Scientist: The target is a DUF3221 domain-containing protein from Paenibacillus, possibly just one domain of it. Its sequence is: MNKKIFKRGTAMHYQKVMLCILISMFIVAGCSNKDKKEEYPVYEGTVVYKTDQSDMYKLFVLQNISEEDLKKGNLEYFVKLAQDQPEASFYLVEKETYESIEVGQKVKITSGLDQLESFPPIRFVKRIEKIN

The binder is a nanobody, numbered sequentially along its chain, and starts as: EVQLVESGGGVVQPGGSLRLSCVASRITVSTHLWAWYRQTPGNQRDWLATILRSGSKIYADSVKGRFTVSRDNAKNTVYLQMNSLRPEDTALYYCRDIDDSYWGQGTLVTVSS

This is the structural model for those sequences.
Amino acid sequence: MNKKIFKRGTAMHYQKVMLCILISMFIVAGCSNKDKKEEYPVYEGTVVYKTDQSDMYKLFVLQNISEEDLKKGNLEYFVKLAQDQPEASFYLVEKETYESIEVGQKVKITSGLDQLESFPPIRFVKRIEKIN
Amino acid sequence: EVQLVESGGGVVQPGGSLRLSCVASRITVSTHLWAWYRQTPGNQRDWLATILRSGSKIYADSVKGRFTVSRDNAKNTVYLQMNSLRPEDTALYYCRDIDDSYWGQGTLVTVSS
């Protein structure tokens, strides 16, 4: 029943493989882009500040913060600490996520590939998880 | 393959309006974050507006109150309504999938008397 598919499948596979190889050797854009694996950046840290200015719900996350500094700090202080933490960032989140996460929470954030250029930057969240 | 196709650019007088469209293929508009950018010659691309998955919208200060981002999930299309256009809005306008960092090819807006 599948004699044609079996033989045709082998020949077609060889033809498709040969064509893809030739395209890769000759023109990079087609084959080199075909299987873009979604490798999104992942960041871990502590939420030190929350703001909902202009319906922009943002979490400020630092990678290095002591419990003492977390309790005593204000936004200006945390922005100063961010100058020495290259991964420090604001994260734009939906309102429900914003309301579910408190200052002091450790988080693991999967970010989109783009960000708003500011200091600290504003990253867009694909996924956020509470961690210990 | 993913394609983002912008359209709706053109020449308009100061104070005029244009609506830009971005039609997406092989990506579902409702499940991604979308933004509009613009670029003038010799400069980096400037972020203008983002529409979130919830439908919430955020804008750069330079366009707030004049530009409106929106989407039509049934048409798999993102829009930028531009009102009260000024000569400094002359640029190549791009839509972008924020999650996967895809760009469209751009549509030119010229604001000129």

What is the site like?

Colleague: It spans target strands carrying Tyr57, Leu92, Phe124 and Lys126, and loops including Tyr40, Ser54 to Met56, and Gly112 to Leu116. Every structure and outcome here is computed, not measured in a lab.

Scientist: True or false: the binder swap Ser54Gln would boost affinity.

Colleague: False; predicted affinity stays level. The starting design has no reliable pose, whereas CDR2's Gln54 rests against target Glu94 and hydrogen-bonds to it through its backbone. The start remains our reference, the best design so far.

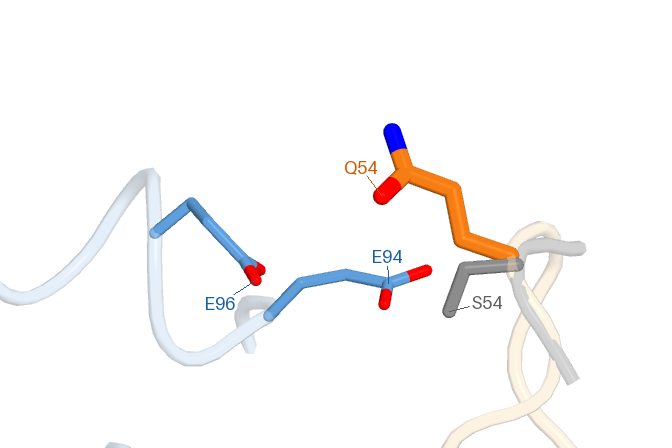
Ser54Gln near target Glu94 and Glu96, with the old side chain gray, the new one orange and target residues blue. Throughout, dashed lines are the polar contacts of just the one model drawn; the discussion ignores those that don't recur across predictions.

Scientist: Tighter or looser after Ser101Asp?

Colleague: Looser, by prediction. Neither version settles into a convincing pose, so contacts can't explain this CDR3 result.

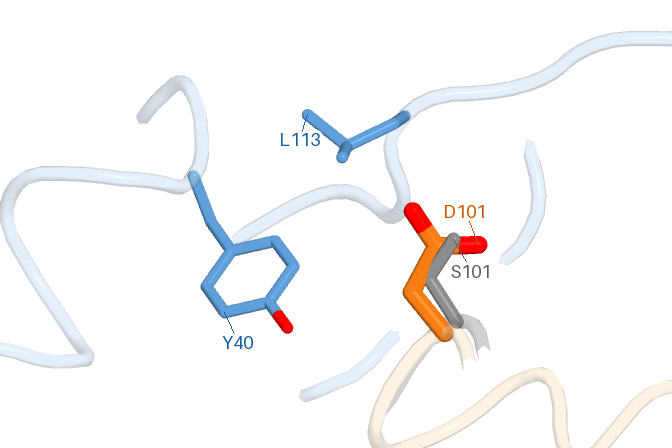
Ser101Asp near target Tyr40 and Leu113.

Scientist: Is it true that Arg96Ser binds more poorly than the reference?

Colleague: No, it is predicted to bind more strongly. A pose emerges, with CDR3's Ser96 hydrogen-bonding to target Asp114. Perhaps the small hydroxyl fits where a long arginine cannot. This becomes the reference.

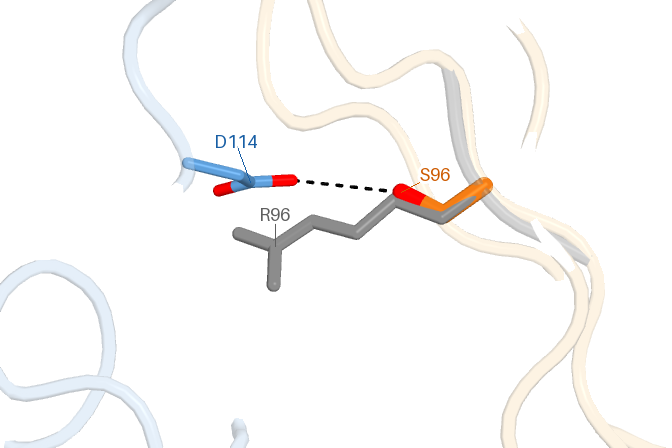
Arg96Ser near target Asp114.

Scientist: With Tyr102His, would the binder hold on more firmly?

Colleague: About as firmly as before, computationally. CDR3's Tyr102 lies against target Asn33, while histidine finds no lasting partner, so that contact seems dispensable. The reference stays.

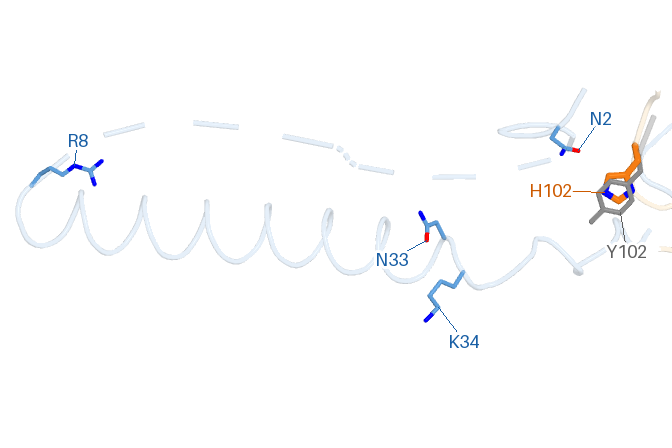
Tyr102His near target Asn33 and Lys34.

Scientist: True or false: Ile58Tyr/Ser101Gly would raise affinity.

Colleague: False; predicted affinity falls. In the reference, CDR2's Ile58 packs against target Met56 and Leu92, and Ser101 hydrogen-bonds to target Asp114. The candidate has no dependable pose. Tyrosine may crowd the patch, and glycine lacks the hydroxyl, but either could be responsible.

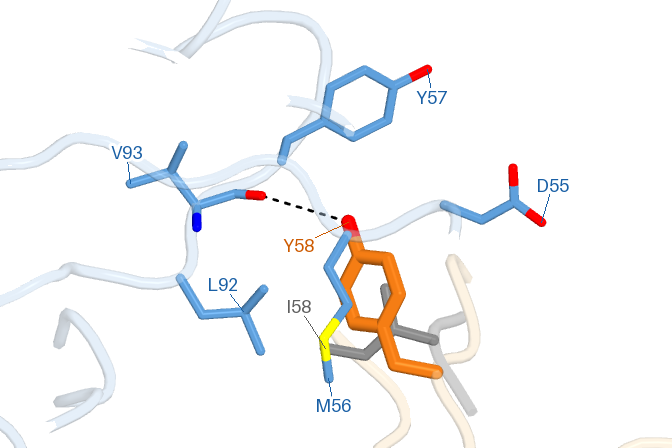
Ile58Tyr near target Met56 and Leu92.

Scientist: Tighter or looser after Tyr102Glu?

Colleague: Neither, really, in the prediction. The pose moves and the contact with target Asn33 goes, with glutamate forming nothing steady. Like histidine, it suggests this position contributes little.

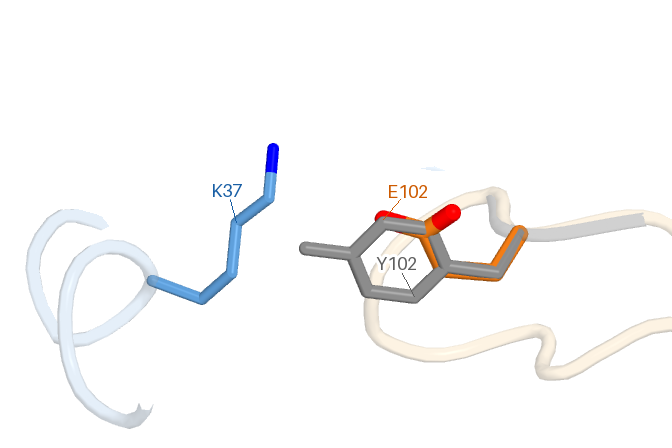
Tyr102Glu near target Lys37.

Scientist: Would you say Arg53Pro binds more poorly than the reference?

Colleague: Yes, far more poorly, as modelled. CDR2's Arg53 sits near target Lys126, an unfavorable pairing of positive charges, yet proline leaves no credible pose. Its ring restricts the backbone and removes an amide hydrogen, which may distort the loop.

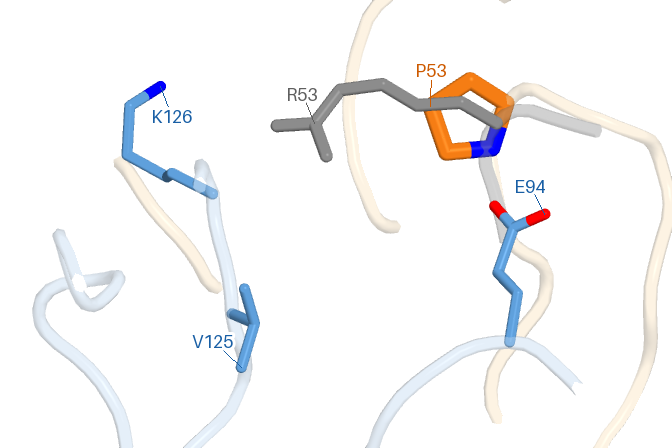
Arg53Pro near target Glu94, Val125 and Lys126.

Scientist: Would Ile58Met/Asp100Pro give a firmer hold?

Colleague: No, a much weaker one is predicted. Ile58 covers target Met56 and Leu92, while CDR3's Asp100 leans on target Tyr40 and hydrogen-bonds to it. The pair leaves the pose uncertain. Proline cannot reproduce that side chain's polar chemistry, though methionine may share the blame.

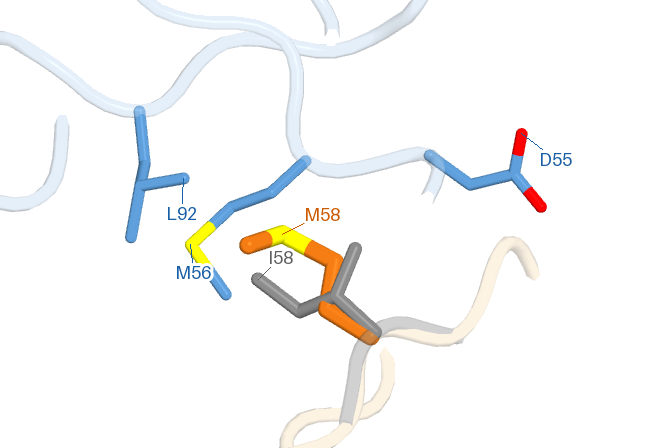
Ile58Met near target Asp55, Met56 and Leu92.

Scientist: True or false: Asp99Leu would improve affinity.

Colleague: True, predicted affinity rises. CDR3's Asp99 forms a salt bridge with target Lys126. Leucine gives that up but packs against target Gly112, Phe124 and Lys126, keeping the backbone hydrogen bond to Leu113. The binder's Asp100 takes over the salt bridge, and its Arg53 no longer sits close to that lysine. Added nonpolar contact plausibly helps outweigh lost hydrogen bonds, including Ser96's. We carry this forward.

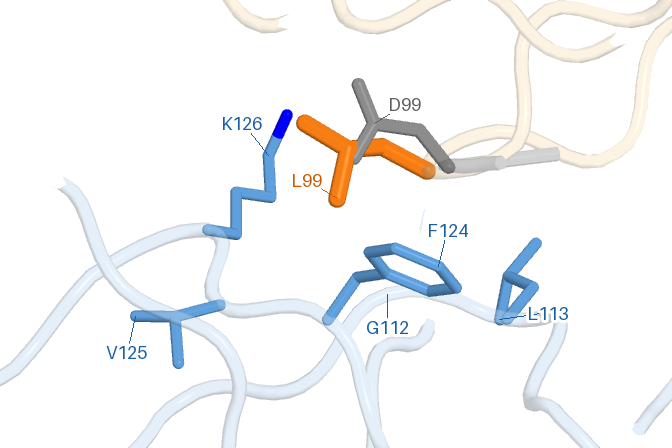
Asp99Leu near target Gly112, Leu113, Phe124 and Lys126.

Scientist: Tighter or looser after Leu52Met/Ser56Arg?

Colleague: Tighter, by prediction. In CDR2, Met52 touches target Leu92 and Glu94 just as leucine does. Ser56 has no stable partner, but the longer arginine reaches target Tyr57 and hydrogen-bonds to Asp55's backbone. The binder's Thr50 also meets target Phe124. Arginine's reach is a tempting explanation, but neither swap appears alone. Both join the reference.

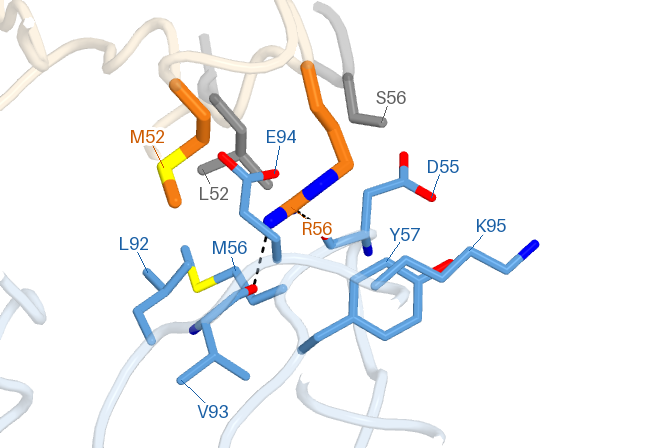
Leu52Met/Ser56Arg near target Asp55, Tyr57, Leu92 and Glu94.

Scientist: Is it true that Leu33Ile binds more poorly?

Colleague: No, modelled binding is stronger. Both side chains at this CDR1 position rest on target Phe124, but the pose shifts. The binder's Met52 now reaches that ring too, while its Tyr102 and Trp103 leave target Asn33. Isoleucine branches closer to the backbone, which may seat the binder better around the ring. This is the new reference.

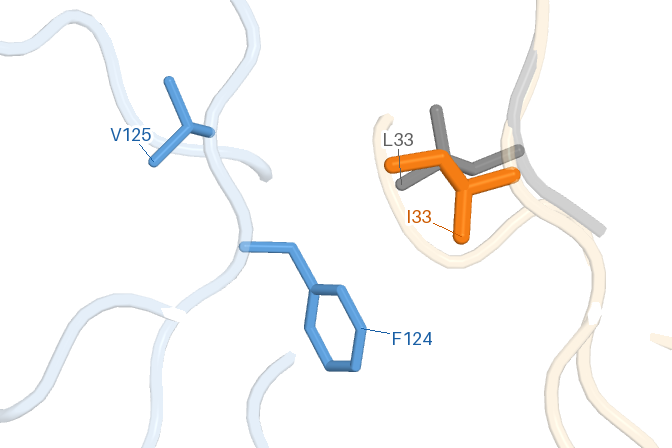
Leu33Ile near target Phe124 and Val125.

Scientist: With Leu99Val, would the grip be firmer?

Colleague: About the same, computationally. In an adjusted pose, the shorter valine loses target Phe124 but keeps Gly112, Lys126 and the backbone bond to Leu113. Reaching the ring from here seems optional. Leucine stays.

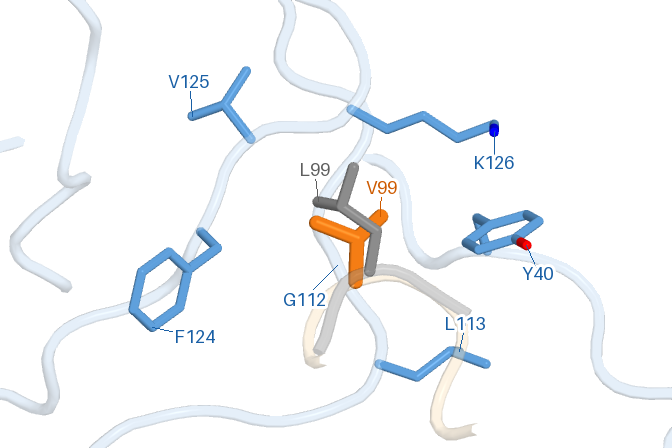
Leu99Val near target Gly112, Leu113, Phe124 and Lys126.

Scientist: True or false: Leu99Phe would boost affinity.

Colleague: False; predicted affinity drops sharply. Leucine fits among target Gly112, Phe124 and Lys126, whereas phenylalanine yields no trustworthy pose. Since valine also works, the space probably suits a modest aliphatic group and cannot take a rigid ring.

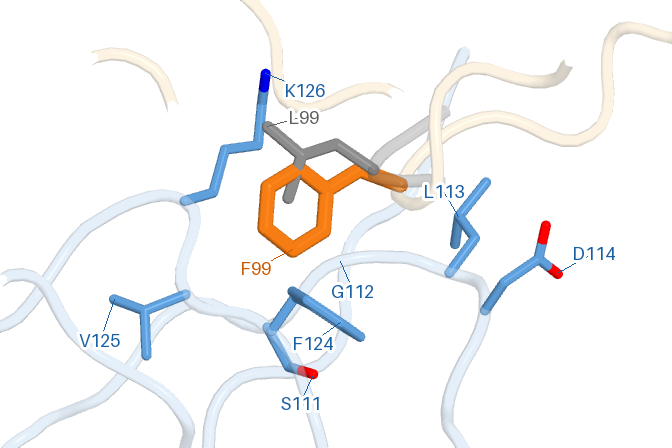
Leu99Phe near target Gly112, Phe124 and Lys126.

Scientist: Tighter or looser after Asp97Glu/Ile98Thr?

Colleague: Neither, by prediction. In CDR3, either acid at 97 only grazes target Asp114. Thr98 loses isoleucine's packing on Asp114 but retains the backbone bond to it and the contact with target Phe124. As the pose shifts, binder residues 50, 52 and 99 leave that ring, while Met52 gains target Val93 and Ser96 regains Asp114. These changes may cancel, and the reference stands.

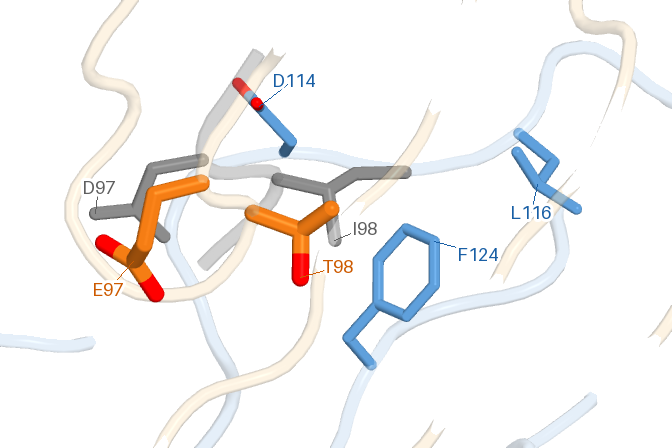
Asp97Glu/Ile98Thr near target Asp114, Leu116 and Phe124.

Scientist: Would you expect Thr50Ile/Ile98Ala to bind more poorly?

Colleague: No, it is predicted to bind more strongly. CDR2's Thr50 touches target Phe124, and the nonpolar isoleucine adds Leu116. Ala98 stops packing on target Asp114 but keeps the backbone bond and Phe124. The pose moves, with the binder's Ser96 bonding to Asp114 again and its Met52 and Leu99 leaving the ring. Growing one side chain while trimming another may improve the fit, though their effects can't be separated. We keep both.

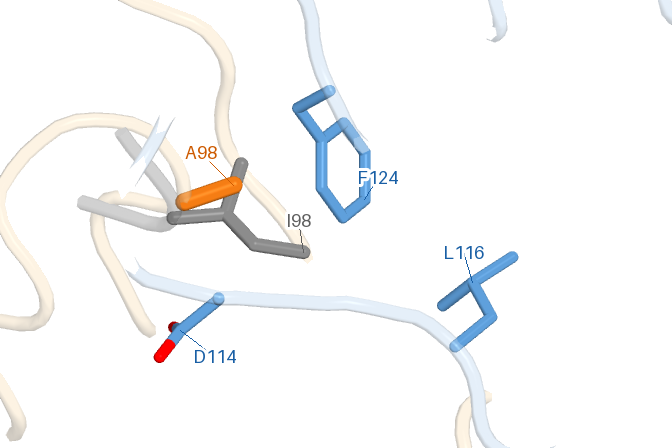
Ile98Ala near target Asp114, Leu116 and Phe124.

Scientist: Would Ile50Pro hold the target more firmly?

Colleague: No, less firmly, as modelled. Proline still touches target Leu116 and Phe124 in a shifted pose, so the contacts don't explain the loss. It may strain the binder's backbone.

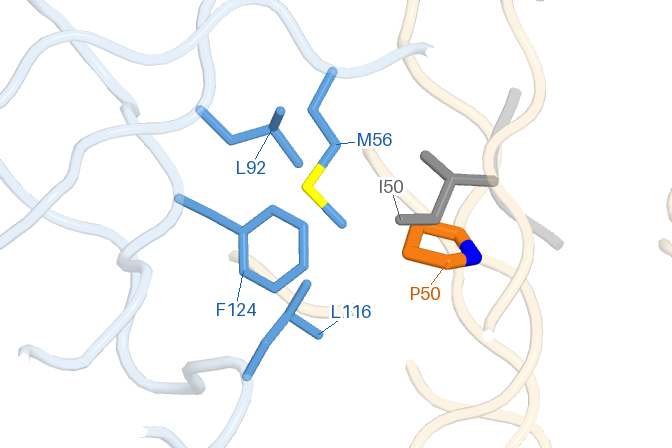
Ile50Pro near target Leu116 and Phe124.

Scientist: True or false: Ile58Leu/Ala98Gln would raise affinity.

Colleague: False; predicted affinity stays level. Leu58 keeps target Met56 and Leu92 and adds Asp55. Gln98 keeps alanine's contacts, adding packing on target Asp114 and a backbone bond to Leu113. The binder's Trp103 also bonds to Asp114, while its Met52 loses target Val93. More contacts bring no evident gain, so the reference stays.

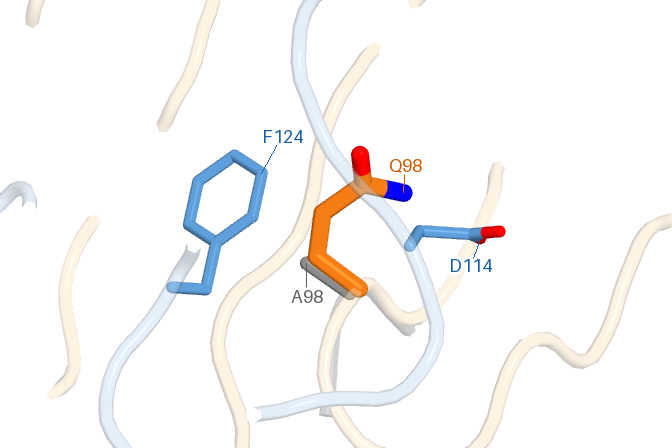
Ala98Gln near target Asp114 and Phe124.

Scientist: Tighter or looser after Ala98Tyr/Asp100Tyr?

Colleague: Much looser, by prediction. Ala98 lies against target Asp114's backbone and Phe124, and Asp100 bonds to target Tyr40. With two tyrosines, no clear pose remains. Crowding is plausible, but either ring could cause it.

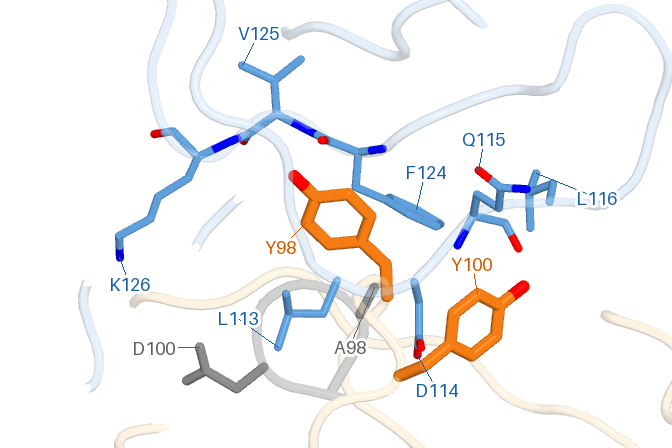
Ala98Tyr/Asp100Tyr near target Leu113, Asp114 and Phe124.

Scientist: Which design comes out best overall?

Colleague: The one carrying Leu33Ile/Thr50Ile/Leu52Met/Ser56Arg/Arg96Ser/Ile98Ala/Asp99Leu. It has a confident modelled interface and is predicted to bind far better than the start. Its sequence is: EVQLVESGGGVVQPGGSLRLSCVASRITVSTHIWAWYRQTPGNQRDWLAIIMRSGRKIYADSVKGRFTVSRDNAKNTVYLQMNSLRPEDTALYYCSDALDSYWGQGTLVTVSS

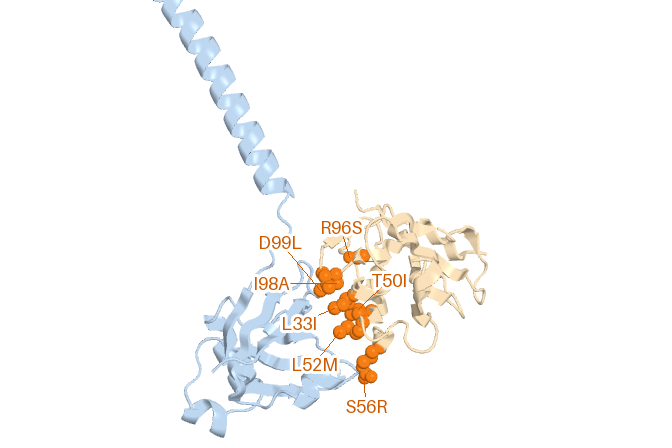
The final complex, with the target pale blue, the binder pale orange and side chains that differ from the start as orange spheres.

Scientist: So what does this target want from a binder?

Colleague: The predictions favor nonpolar cover for its hydrophobic residues. The binder's Ile33, Ile50 and Ala98 surround target Phe124, while Met52, Ile58 and framework Trp47 share target Met56, Leu92 and Leu116.

They also favor CDR3 pairing backbone to backbone with target Leu113 and Asp114, with small hydroxyl side chains at binder positions 96 and 101 bonding to Asp114. Position 99 suits leucine or valine, while 98 accepts several nonaromatic residues and 102 seems to matter little.

Polar contacts complete the modelled interface. The binder's Arg56 and framework Lys64 form salt bridges with target Asp55, its Arg53 and Ser54 bond to target Glu94, and its Asp100 bonds to target Tyr40.

The predictions argue against proline at binder positions 50 and 53, phenylalanine at 99 and arginine at 96. Tyrosine at 58 or 98 and replacing Asp100 also look risky, although that evidence comes only from paired swaps.